A minibinder for a four-helix bundle copper-binding protein

Covering a hydrophobic patch ringed by charges means excluding water from its centre while keeping the polar groups at its rim satisfied. A four-helix bundle copper-binding protein from Bacillales posed this problem for a 63-residue minibinder. All structures and binding effects described here were computed; none were measured.

Target sequence: MNGHLEEVYEALEDCLRACNQCYEACLNEEDPAHMRDCIRSDRECADMCEMAMKAVLTNSPNMKEILRLCGEISRSCGEECESHKHDHCQACAESCRTCSELCLAYAN

Starting binder: MSEEEMREALLEYLRSDEFKKRYKTDIDPEEFADAFIAFFKEHYSEEAMQEFLYRNFGIKEES

Co-folded model of the target and the binder:
Amino acid sequence: MNGHLEEVYEALEDCLRACNQCYEACLNEEDPAHMRDCIRSDRECADMCEMAMKAVLTNSPNMKEILRLCGEISRSCGEECESHKHDHCQACAESCRTCSELCLAYAN
Amino acid sequence: MSEEEMREALLEYLRSDEFKKRYKTDIDPEEFADAFIAFFKEHYSEEAMQEFLYRNFGIKEES
């Protein structure tokens, strides 16, 4: 795995971790219903990151298209999380932004 | 759902206003759908593909 792709993989891994952590933290909020959109985005982004990590590790012939969608989904998740002031949302937003930038830079 | 039915449902979702508004992207729906189906066939069962489509895109088999 080349250095650029290694950075992509590490960003995917960090994003997967952050999205799962944010997902759980949102469910434990006083008003989880208020966090519904963030919870949905976290789950979707985590699922995409996991799929993209497998695409990278297996050197899939479909890697670039998978990474392109992952970049778009993580961008959307980052925007949703950034709109919330909780520390776990802000941390997730940062990881999603980095992941989106690296995925799209590699795929485009 | 058959593979072809899943592909058509995915294409319909990727072309929908819901997808475009949610993700603000201009990905090529046919190019991604083909890549997604090929990737899932390579690594996963049809059941896992159907579950992923349901969980993430709301695509489910009509009863």

The target's patch comprised Met48, Met51, Ala55, Ile66, Leu69 and Ile73, and its rim included Glu44, Asp47, Lys54, Glu65, Arg68 and Glu72. The binder laid its third helix across the middle, flanked by its second and fourth. Each step changed the best design so far, called the incumbent, and was judged against it. Residues below are the binder's unless assigned to the target.

The first step put serine in place of Thr25, leucine in place of Phe32 and methionine in place of Phe36. In the prediction, this looked like an improvement, and it became the incumbent. Ser25 kept the hydrogen bond to target Glu72, Leu32 still lay against target Glu65 and Leu69, and position 36 switched from target Met51 to Leu69. Flexible aliphatic chains may have fitted here more easily than two rings, although no change was tested alone.

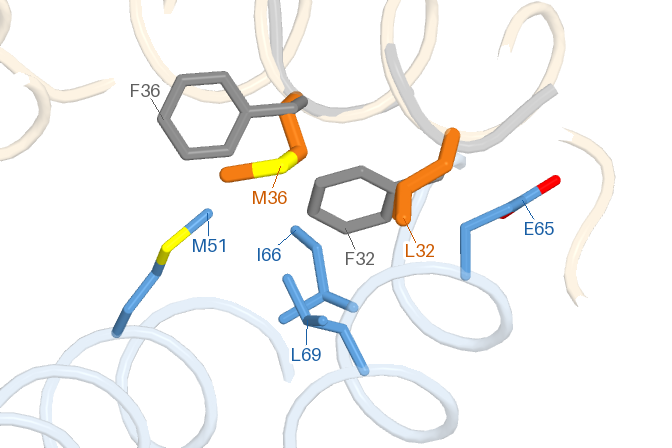
Leucine for Phe32 and methionine for Phe36 near target Met51, Glu65, Ile66 and Leu69, with old side chains gray, new ones orange and target residues blue. Only one of the repeated predictions is pictured each time, with dashes for its possible hydrogen bonds; a bond that most other predictions lack is treated as absent in the text.

Leucine in place of Ala35, threonine in place of Ala38 and aspartate in place of Glu42 left the predicted hold far looser than the incumbent's, and were discarded. Leu35 met target Asn62 and Glu65 as alanine had, while the other two made no lasting contact. Elsewhere, Tyr23 moved from target Ile73 and Ser76 to target Glu65, Arg68 and Leu69, suggesting that added bulk had shifted the binder.

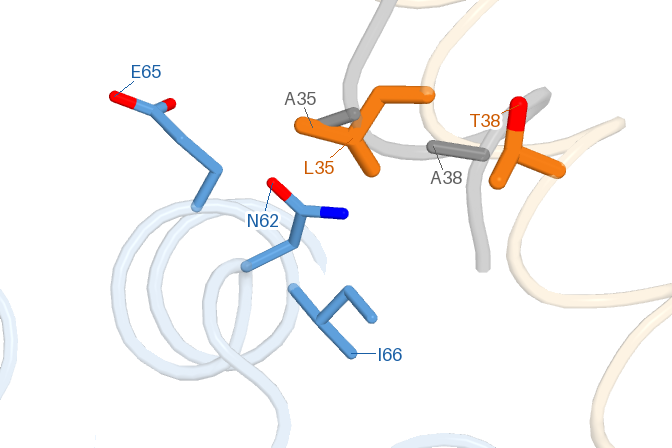
Leucine for Ala35 and threonine for Ala38 near target Asn62, Glu65 and Ile66.

Leucine in place of Ala38, serine in place of His43 and glutamate in place of Arg55 shifted computed binding very unfavorably, and the incumbent stood. The variant could not be placed reliably on the target. His43 had touched target Lys54 and hydrogen-bonded to target Thr58, and Arg55 had paired with target Asp47. Serine was perhaps too short, and glutamate would have faced a like charge.

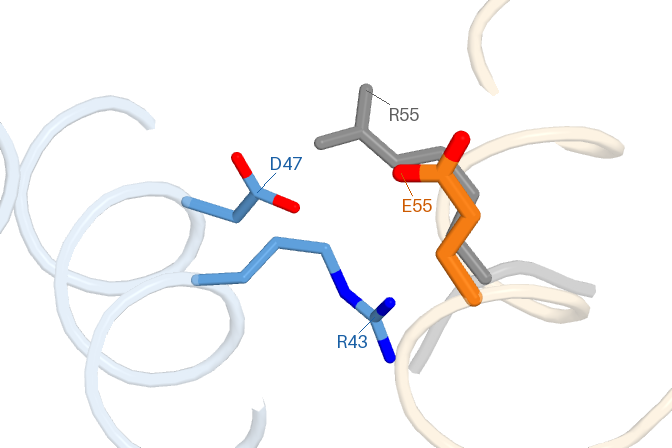
Glutamate for Arg55 near target Arg43 and Asp47.

With glutamine in place of Glu5, isoleucine in place of Leu11 and tyrosine in place of Asn56, the modelled hold tightened, and all three were kept. Only Tyr56 reached the target, preserving asparagine's contact with target Glu44 and hydrogen bond to target Asp47 while adding target Arg43. A broad ring with a polar tip plausibly suited this charged rim, even though Glu18 lost its salt bridge to target Arg40.

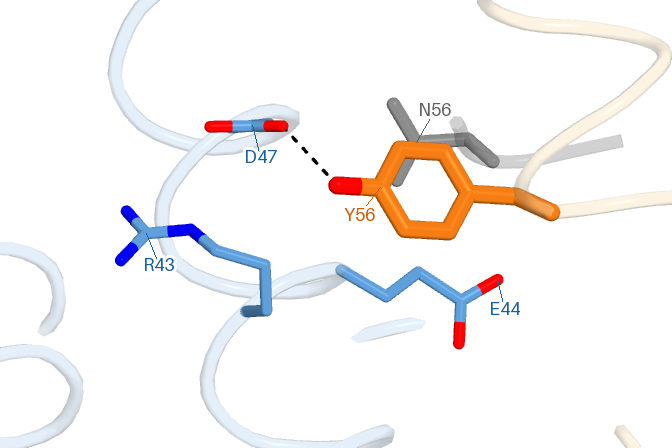
Tyrosine for Asn56 near target Arg43, Glu44 and Asp47.

Given valine in place of Leu32, glycine in place of Tyr44 and asparagine in place of Tyr56, the binder was expected to bind less readily, and the changes were dropped. Val32 no longer reached target Glu65, Gly44 gave up target Met51 and Lys54, and Asn56 relinquished target Arg43. Each smaller residue covered less of the site, a likely source of the decline.

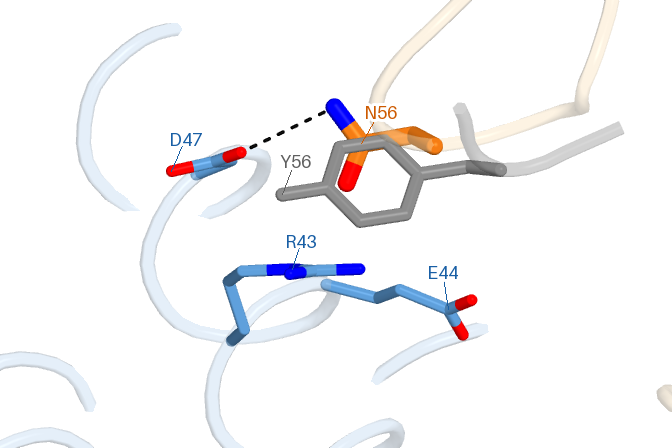
Asparagine for Tyr56 near target Arg43, Glu44 and Asp47.

For tryptophan in place of Met36, leucine in place of Phe39 and aspartate in place of Tyr56, the predicted effect was strongly unfavorable. No dependable complex emerged, and the incumbent remained. Phe39 had spanned target Met51, Ala55, Ser60 and Ile66, a surface leucine might not fill. Tryptophan could also have crowded target Leu69, and aspartate may have been repelled by target Glu44 and Asp47.

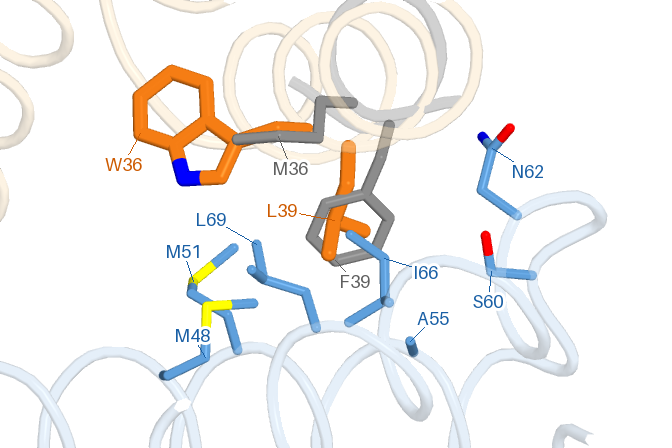
Leucine for Phe39 and tryptophan for Met36 near target Met51, Ala55, Ile66 and Leu69.

Next came lysine in place of Ala9, leucine in place of Glu31 and aspartate in place of Glu51. By computation this looked like an advance, and it became the incumbent. Of these positions only 31 touched the target, where glutamate had sat close to target Glu65. Leucine kept that contact without the like charge, a relief that may have outweighed the loss of the salt bridge between Arg55 and target Asp47.

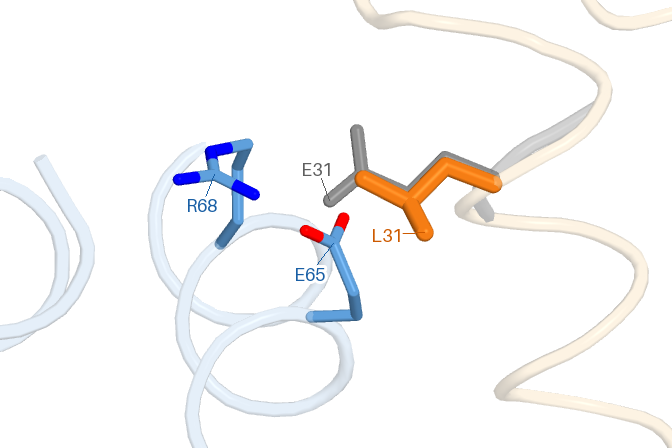
Leucine for Glu31 near target Glu65 and Arg68.

Alanine in place of Glu12, lysine in place of Glu30 and threonine in place of Ile37 left the modelled hold looser, and were not retained. None of these positions engaged the target before or after. Hydrogen bonds from Tyr23 to target Glu44 and from Ser25 to target Glu72 disappeared, but the contacts did not reveal why.

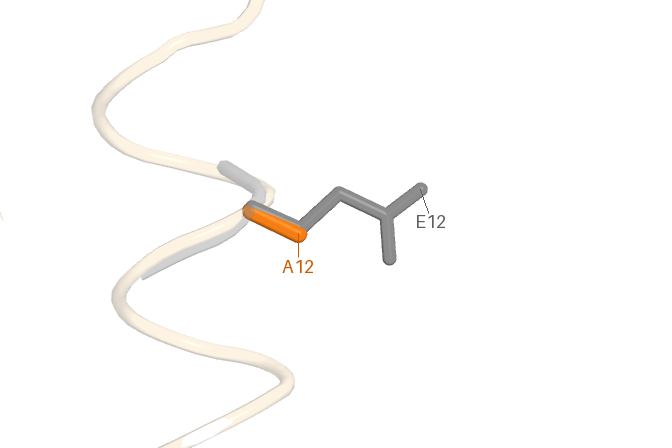
Alanine for Glu12, with no target residue near enough to draw.

Glutamate in place of Lys21, glycine in place of Ser45 and leucine in place of Glu46 left predicted binding about where it was, so the incumbent stayed. All three lay outside the interface. Hydrogen bonds from Lys24 to target Arg75 and from His43 to target Thr58 lapsed at little apparent cost.

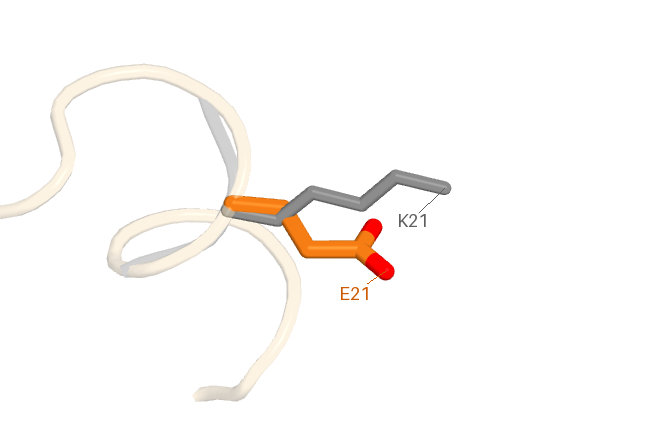
Glutamate for Lys21, with no target residue near enough to draw.

With lysine in place of Tyr23, aspartate in place of Ile27 and tyrosine in place of Leu31, the computed hold loosened greatly. The variant had no trustworthy binding geometry and was rejected. Tyr23 had rested on target Glu72, Ile73 and Ser76 while hydrogen-bonding to target Glu44, and Ile27 had leaned on target Arg68. Charged replacements were probably ill suited to such close packing.

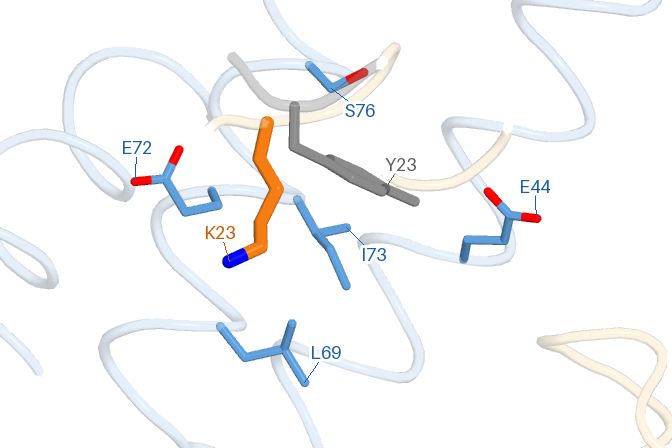
Lysine for Tyr23 near target Glu44, Leu69, Glu72, Ile73 and Ser76.

Carrying phenylalanine in place of Leu31, glycine in place of Ala35 and glutamine in place of Arg55, the binder was predicted to bind far less readily and was set aside. Phe31 only grazed target Glu65, and Gly35 scarcely met target Asn62 and Glu65, where their predecessors had packed. Position 55 was marginal before and after. Glycine may also have destabilized the third helix.

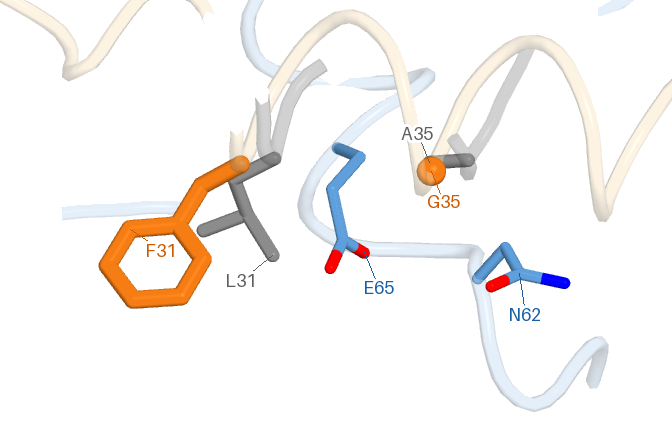
Glycine for Ala35 and phenylalanine for Leu31 near target Asn62 and Glu65.

For arginine in place of Lys24, histidine in place of Leu32 and aspartate in place of Tyr44, the computed effect was severely unfavorable, and the incumbent held. The binder's position became uncertain. Arginine conserved the charge that had paired with target Glu79, so suspicion fell more on the polar replacements for Leu32, which had covered target Leu69, and Tyr44, which had covered target Met51.

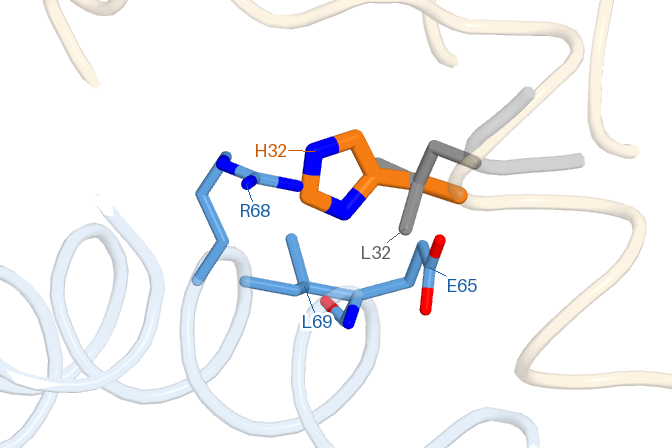
Histidine for Leu32 near target Glu65, Arg68 and Leu69.

The variant with threonine in place of Ser2, tryptophan in place of Phe52 and histidine in place of Tyr56 looked about level with the incumbent in the prediction, and did not replace it. Trp52 still covered target Met48 and Met51, His56 retained tyrosine's partners and its hydrogen bond to target Asp47, and Thr2 stayed clear of the interface. The new rings apparently did much the same work as the old.

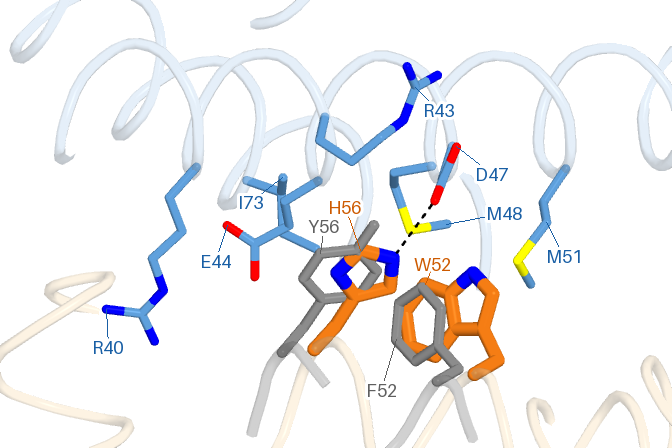
Histidine for Tyr56 and tryptophan for Phe52 near target Arg43, Glu44, Asp47, Met48 and Met51.

Phenylalanine in place of Met36, histidine in place of Tyr56 and aspartate in place of Glu61 left the predicted hold looser, and were abandoned. Phe36 touched target Met51 as well as Leu69, His56 stopped packing against target Asp47 but kept the hydrogen bond, and Asp61 made no lasting contact. Since histidine had been tolerated in the previous step, albeit beside Trp52, the rigid ring at 36 was the likelier cause.

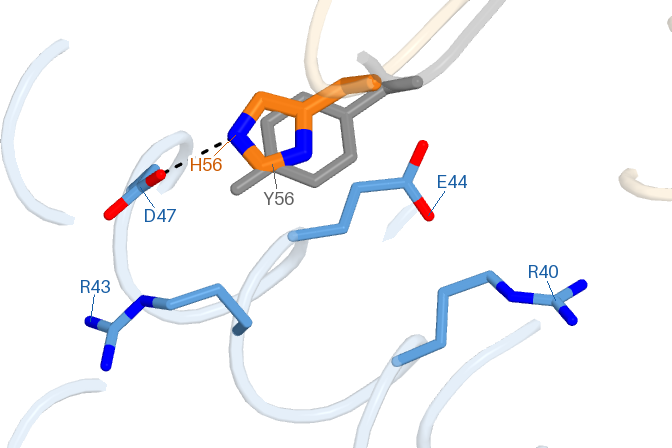
Histidine for Tyr56 near target Arg40, Arg43, Glu44 and Asp47.

Lysine in place of Leu32, aspartate in place of Ala38 and tryptophan in place of Phe40 shifted modelled binding sharply for the worse, and none was adopted. No reliable arrangement of the two proteins resulted. Lysine might have paired with target Glu65, but would also have brought charge against target Leu69. Tryptophan may have been too large where Phe40 had met target Met51.

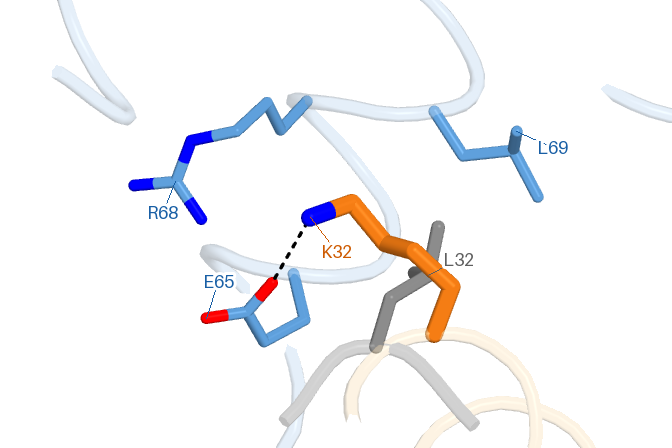
Lysine for Leu32 near target Glu65, Arg68 and Leu69.

With lysine in place of Arg22, methionine in place of Tyr23 and phenylalanine in place of Tyr56, the expected hold weakened greatly, and the incumbent was retained. Lys22 preserved the salt bridge to target Glu44, but Met23 kept only target Glu72 among tyrosine's partners. Phe56 reached target Met48 and Ile73 while losing target Arg43 and the hydrogen bond to target Asp47. Nonpolar contact seemed a poor substitute for what the tyrosines had offered.

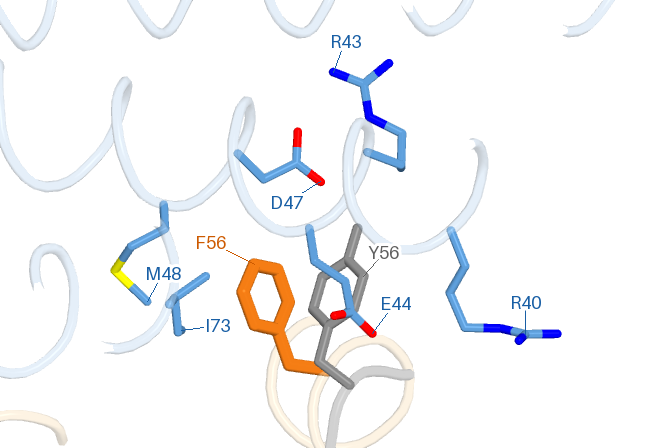
Phenylalanine for Tyr56 near target Arg43, Glu44, Asp47, Met48 and Ile73.

Given tyrosine in place of Arg22, lysine in place of Ile27 and tyrosine in place of Phe52, the binder was predicted to bind less readily, and the incumbent stayed. Tyr22 traded the salt bridge with target Glu44 for a hydrogen bond and reached target Ile73, apparently displacing Tyr23 from both. Lys27 brought a like charge beside target Arg68, and Tyr52 lost target Met48. Any of these could have contributed.

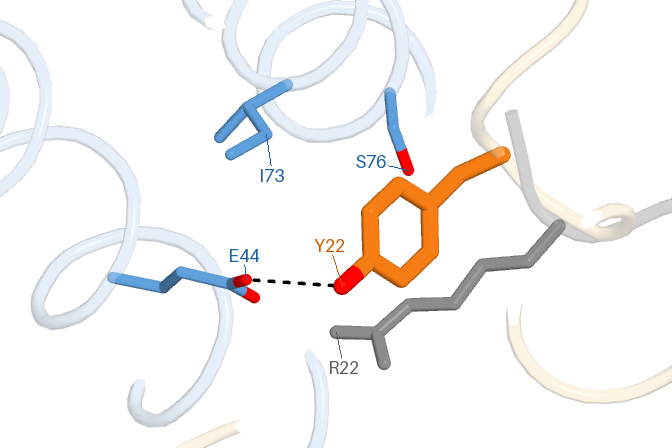
Tyrosine for Arg22 near target Glu44, Ile73 and Ser76.

The best design overall came from the seventh step and carried Gln5, Lys9, Ile11, Ser25, Leu31, Leu32, Met36, Asp51 and Tyr56. It was predicted to bind far better than the starting design, through a confidently modelled interface.

Final binder: MSEEQMREKLIEYLRSDEFKKRYKSDIDPELLADAMIAFFKEHYSEEAMQDFLYRYFGIKEES

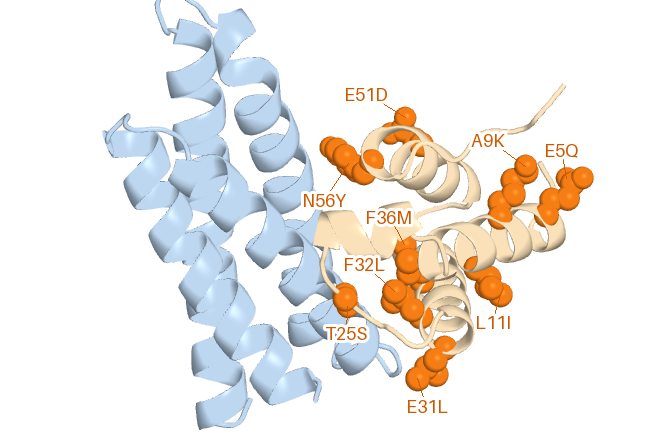
The whole final complex, with the target pale blue, the binder pale orange and side chains that differ from the start as orange spheres.

Because changes came in groups, the preferences of individual positions remained inferences. At the centre, the predictions favored a nonpolar face of carefully matched size: Leu32 and flexible Met36 on target Leu69, Phe39 across target Met51, Ala55 and Ile66, and aromatic rings at 40, 44 and 52 around target Met51. Beside target Glu65, they favored uncharged leucine at 31 and small alanine at 35.

At the rim, they favored rings able both to pack and to hydrogen-bond: Tyr23 toward target Glu44, and tyrosine, or possibly histidine, at 56 toward target Asp47. Arg22 and Lys24 supplied opposite charges for target Glu44 and Glu79, while Ser25, Ile27 and His43 met target Glu72, Arg68 and Thr58, respectively. The predictions went against designs that put charge at 23 or 27, polar groups at 32, acids beside target carboxylates or a larger or smaller residue at 35, and against those that removed the rings at 39 or 44.